Ranking nanobody variants against a Paracoccaceae metal-binding protein

The target was a metal-binding protein from Paracoccaceae, possibly one domain of it: MDEKVQDMTRVIICDTCAAAGEAPQGEAFAQALRQRVGEDVSVETTSCMNQCDTPISLALREEGKDIYLFHSVDPAQDLDDTLALIELYRGLQGGTIEDARPAGRLRHCLTARVPC

The starting binder was this nanobody: EVQLVESGGGLVQAGGSLRLFCAASGFTFSDSYMAWLRQAPGKRREWVADINDEGEPYYADSVKDRFTISRDNAKNTVSLQMNSLKPEDTAIYFCARENPHILDATDDIDGNYDYWGQGTQVTVSS

Numbering runs sequentially along each chain, with no antibody scheme. All structures and outcomes were computed, not measured, so any gain, loss or lack of change in binding was a computational prediction.

The site combined a hydrophobic patch on the target (Y68, F70, I97, A100, L110) with three helical arginines (R101, R105, R107) and some acidic residues (D81, E98, D99). From the binder's CDR3, L103 sat on the patch, H101 hydrogen-bonded to target D99, and E98 paired with target R107. In CDR1, Y33 rested on target R101 and R107. In CDR2, D50 engaged target R107 and H108, while Y58 lay against target G104 and R105.

Trial 1 combined Y33F and Y58L, and the calculation disfavored it against the start. Binder F33 still reached target R101 and R107, but L58 kept only target R105 and let go of G104. The pose shifted, and binder D61 lost a salt bridge to target R105. Leucine may cover a glycine surface less well than a flat ring does, though the missing hydroxyl at 33 could also have mattered.

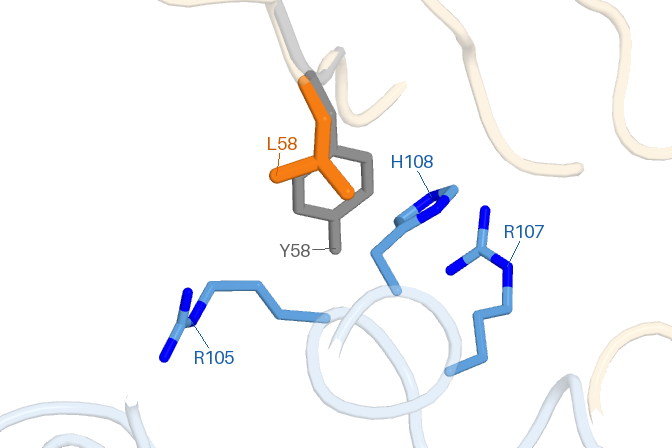
Y58L near target R105, R107 and H108, with the old binder laid onto the new pose, the old side chain gray, the new one orange and target residues blue. In every panel, a dashed line is a polar contact in that particular model; the description keeps to bonds found in a majority of the models.

Trial 2 tried Y58T with L103F and was predicted to destabilize the complex greatly. Threonine removed the ring lying on target G104 and R105, while phenylalanine changed the shape offered to the hydrophobic patch. No reliable pose emerged, so the damage could not be traced to either swap.

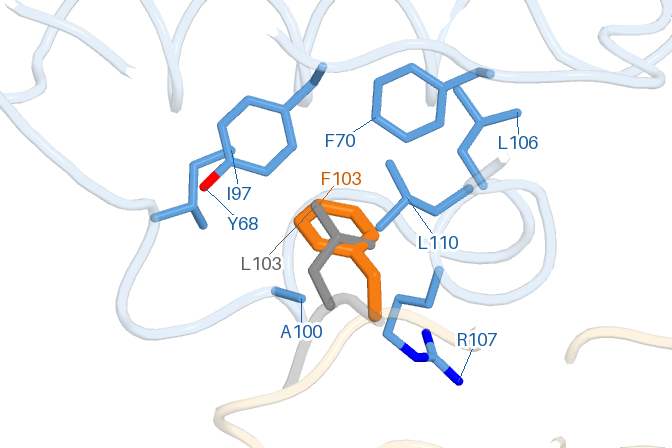
L103F among target Y68, F70, I97 and L110.

Trial 3, Y58F with G111K, was favored by the calculation and replaced the start as the current lead. Binder F58 retained the packing on target G104 and R105, and position 111 in CDR3 had no lasting target contact before or after. Small contact gains and losses elsewhere offered no clear explanation.

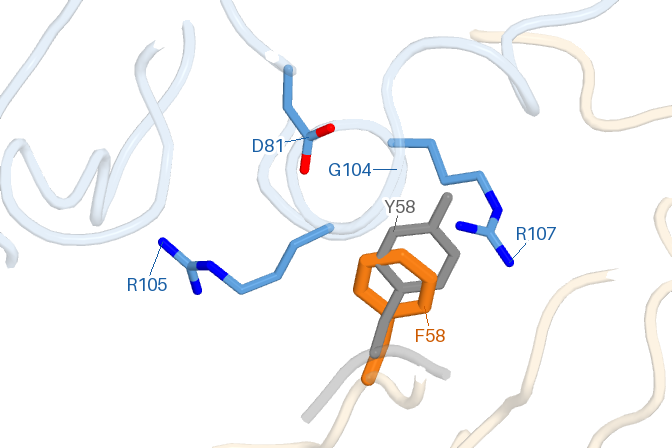
Y58F beside target D81, G104 and R105.

Trial 4 brought in F58D, H101D and L103V, which together were expected to hurt badly. The binder could not be placed with confidence. Plausibly, aspartate at 58 gave up the ring's packing, aspartate at 101 was repelled by target E98 and D99, and valine reached less of the patch, but these effects were not separated.

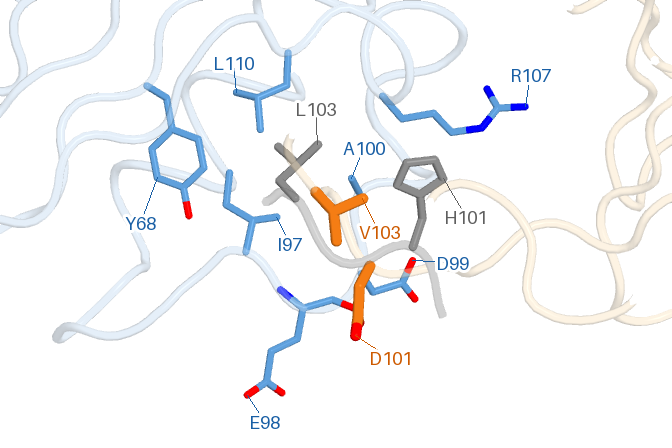
L103V and H101D near target I97, E98, D99 and R107.

In trial 5, Y33K, H101R and A105I were strongly disfavored by the calculation. Binder Y33 had touched target R101, H101 had touched target R107, and A105 had rested on target A112. Two new positive charges near arginines were a possible cause, as was crowding from isoleucine, though there was no dependable structure to check.

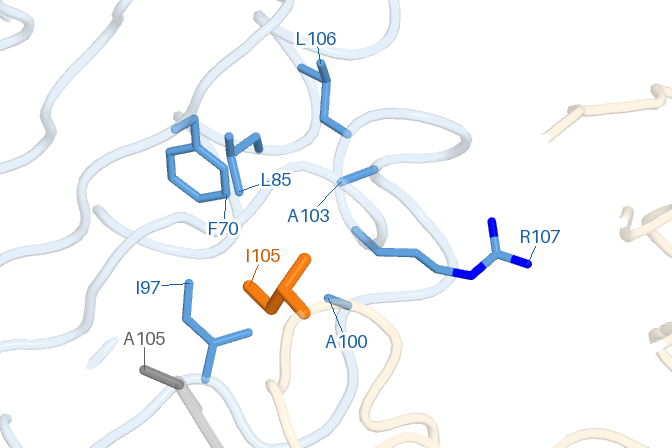
A105I with target F70, L85, I97 and L106, the variant laid onto the earlier design's pose.

Trial 6 was the single swap E56R, which was predicted to stabilize the complex. The CDR2 glutamate had made no consistent contact, whereas arginine formed a salt bridge with target D81. Since nothing else was swapped, giving that acid an oppositely charged partner was the likely benefit. R56 joined the current lead.

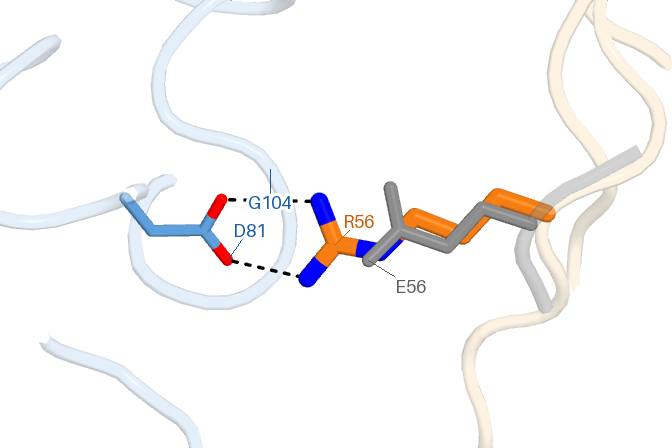
E56R with target D81 and G104.

Trial 7 combined F58Q, I102R and A105Q and was expected to hurt. Binder Q58 still lay on target G104 and R105, R102 added a salt bridge to target E98, and Q105 lost the alanine's glancing contacts. The contacts did not readily explain the decline, although glutamine may pack less well than a ring. An added salt bridge was not enough to carry the set.

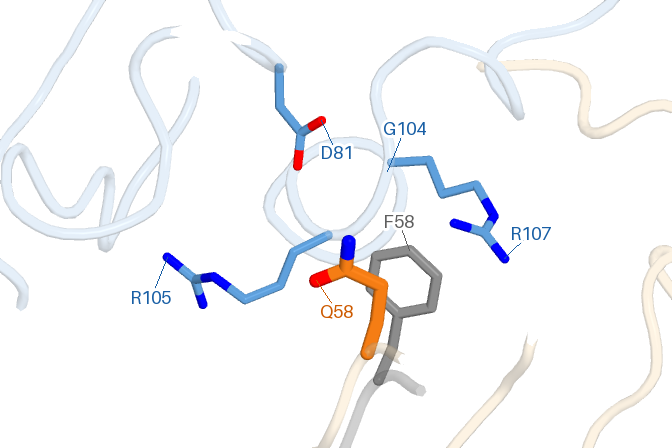
F58Q next to target G104 and R105.

Trial 8 changed only L103E, and the calculation strongly disfavored it. Leucine had touched target Y68, F70, I97, A100, R107 and L110, and glutamate held on to none of them. Nearby, binder H101 lost its backbone hydrogen bonds to target D99 and A100. Burying a carboxylate among nonpolar groups is costly, which probably drove this part of CDR3 off the patch.

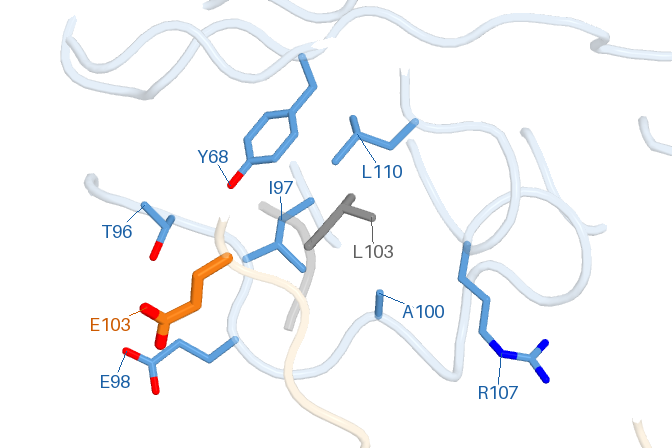
L103E with target Y68, I97, A100 and L110.

Trial 9, L103M, left predicted binding about the same. Methionine covered the same target residues as leucine, although a backbone hydrogen bond to target I97 was absent. The patch appeared to accept another hydrophobic side chain of similar size, and the current lead kept leucine.

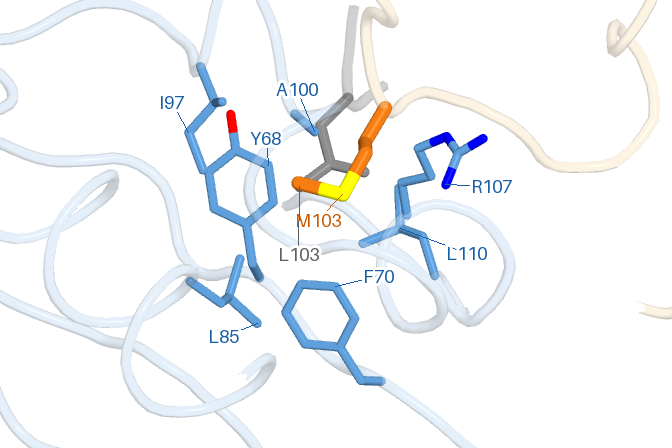
L103M among target Y68, F70, L85 and I97.

Trial 10 put E98W, H101Y and L103W into CDR3 and was expected to help. Binder W98 traded the salt bridge with target R107 for packing on target A100, R101 and R107. Y101 gave up the histidine's hydrogen bonds but lay on target D99 and hydrogen-bonded to target R101. W103 covered the patch and made a hydrogen bond to the backbone of target R107. Binder D104 also gained a salt bridge to target R113, and the backbone of P100 paired with that of target A100. Aromatic rings suit both nonpolar surfaces and the flat faces of arginines, which may explain the gain, though no swap could be credited alone. All three were carried forward.

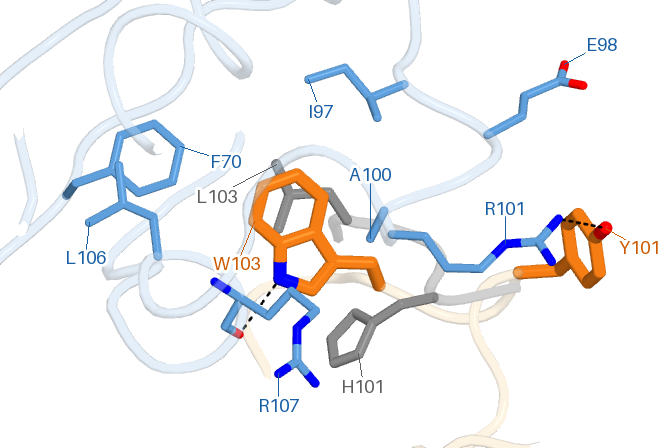
L103W and H101Y near target F70, I97, R101 and R107.

Trial 11 tested Y33K, P100Q and Y101R and was predicted to destabilize the complex severely. All three original residues had contacted target R101. The variant had no trustworthy pose, but replacing two rings with positive charges around an arginine could well have turned packing into repulsion.

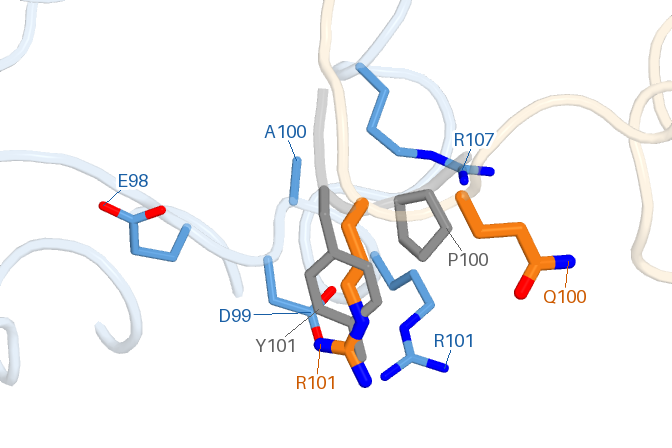
P100Q and Y101R beside target D99, A100 and R101.

Trial 12, with F58Y, W103F and D104A, was roughly neutral in the calculation and was not kept. Binder Y58 packed as before, F103 covered the patch without tryptophan's hydrogen bond, and A104 lost the salt bridge to target R113. New hydrogen bonds from binder T106 to target H71 and H108 may have compensated. Phenylalanine was acceptable at 103 here, which cast suspicion on Y58T in trial 2, although the backgrounds differed.

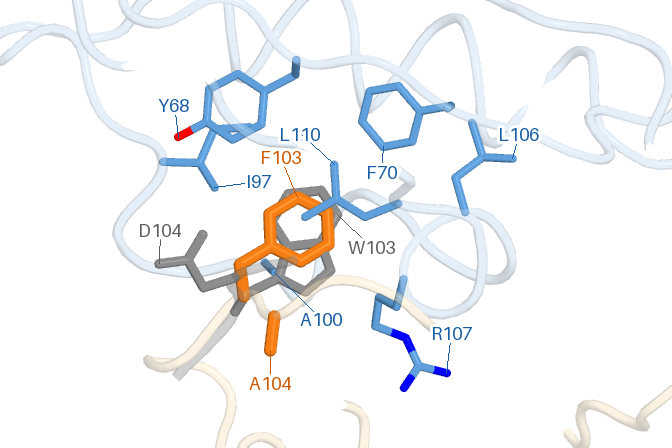
W103F and D104A with target Y68, F70, R107 and L110.

Trial 13 introduced P100E, Y101H and Y113H and was expected neither to help nor to hurt. Binder E100 formed a salt bridge with target R101, but H101 only brushed target E98, and H113 lost a marginal contact with target H108. Binder D104 also parted from target R113. Gains and losses seemed to cancel, and the current lead stood.

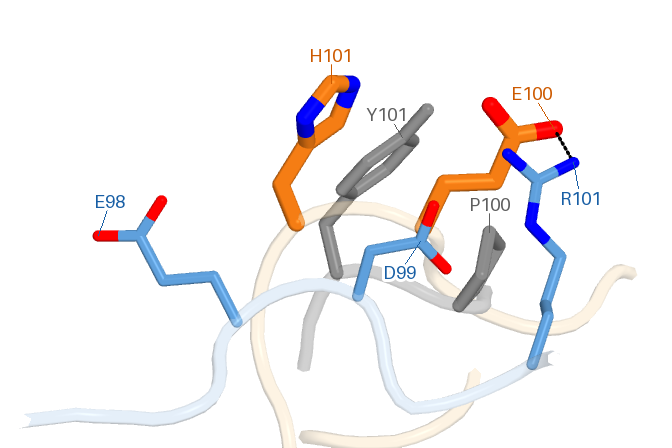
P100E and Y101H near target E98, D99 and R101.

In trial 14, Y33H, R56K and D104G were heavily disfavored by the calculation. The old residues had supplied packing on target R101 and R107 and salt bridges to target D81 and R113. A smaller ring, a shorter cation and a more flexible loop might each have contributed, but without a credible pose the cause stayed open.

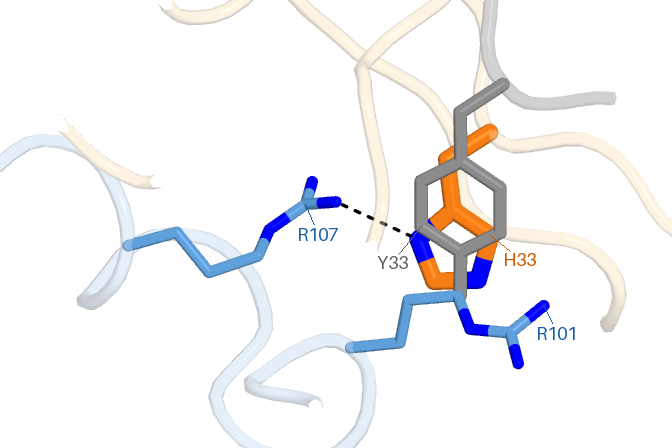
Y33H with target R101 and R107.

Trial 15 paired Y33S with Y101D and was expected to hurt greatly. Serine removed the ring lying on target R101 and R107, and aspartate put a negative charge where tyrosine had touched target D99. Either might explain why the binder found no convincing placement.

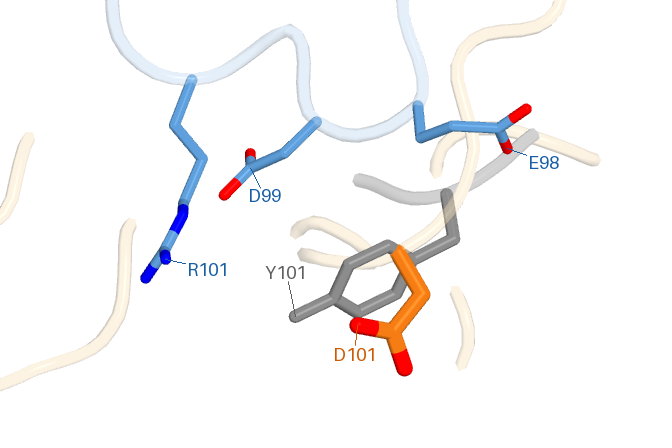
Y101D beside target E98, D99 and R101.

Trial 16, D50R with Y101L, was predicted to destabilize the complex sharply. Binder D50 had made a salt bridge to target R107 and a hydrogen bond to target H108, so reversing its charge probably created repulsion. Leucine also lacked the hydroxyl that Y101 could offer target R101. The modelled pose was too uncertain to read.

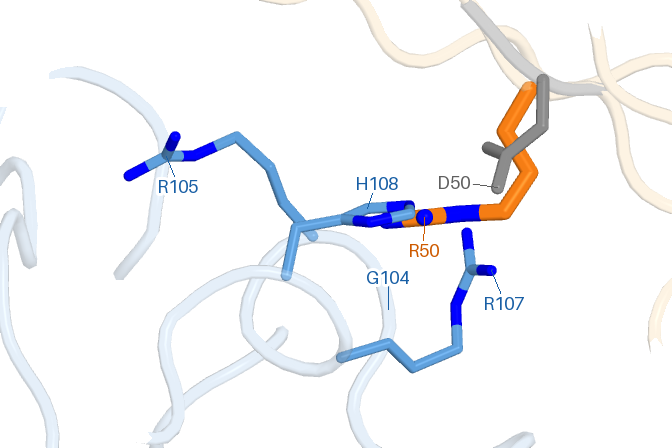
D50R near target R105, R107 and H108, the variant laid onto the earlier design's pose.

Trial 17 altered CDR2 with D50I, R56Y and F58H, and the calculation strongly disfavored it. The swaps removed the charged partners of target R107 and D81 and put a smaller, more polar ring by target G104. No reliable complex was predicted, and losing both salt bridges was a reasonable explanation.

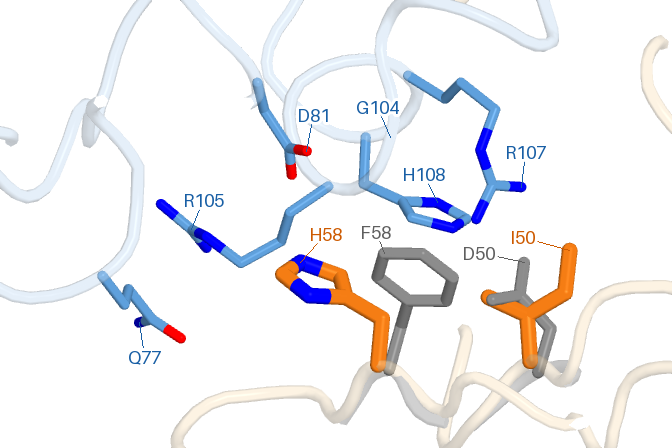
F58H and D50I near target G104, R105, R107 and H108, the variant laid onto the earlier design's pose.

Trial 18 tested F58Y alone, and predicted binding was essentially unchanged. Both rings lay on target G104 and R105, so the hydroxyl seemed to matter little in this background. The current lead kept F58.

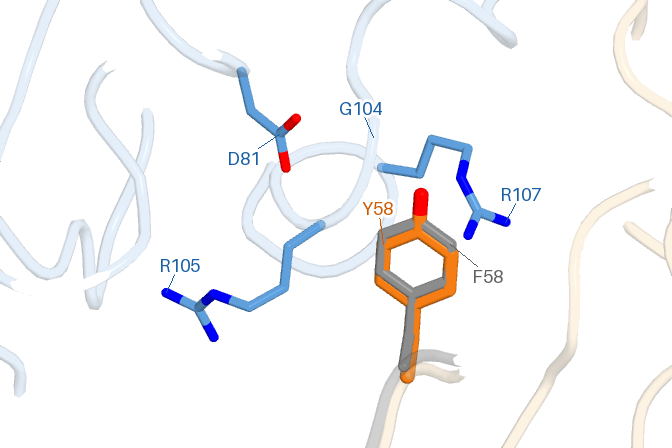
F58Y beside target D81, G104 and R105.

The best design overall came from trial 10. It carried E56R, Y58F, E98W, H101Y, L103W and G111K, and the calculation favored it over the start by a large margin.

Its sequence was: EVQLVESGGGLVQAGGSLRLFCAASGFTFSDSYMAWLRQAPGKRREWVADINDEGRPFYADSVKDRFTISRDNAKNTVSLQMNSLKPEDTAIYFCARWNPYIWDATDDIDKNYDYWGQGTQVTVSS

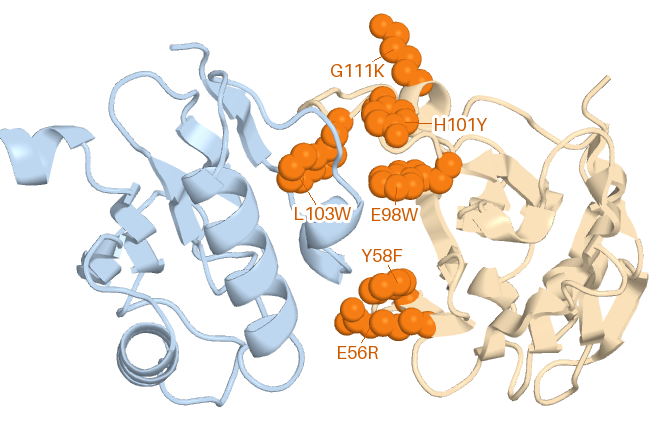
The whole final complex, with the target pale blue, the binder pale orange and side chains that differ from the start as orange spheres.

For this target, the predictions favored a sizeable hydrophobic residue at binder position 103, seated on target Y68, F70, I97, A100 and L110. The best design used tryptophan, while leucine, methionine and phenylalanine also covered the patch. Around it, the predictions favored aromatic rings at binder 33, 98 and 101 against target R101 and R107, and phenylalanine or tyrosine at 58 over target G104 and R105, though most of that evidence came from combined swaps. Charges fared best with an opposite partner, as with binder R56 at target D81 and binder D50 at target R107. The clearest thing to avoid was an acid at 103. Variants also ranked poorly when they lost Y33 or D50, placed either charge at 101, or put a nonaromatic residue at 58.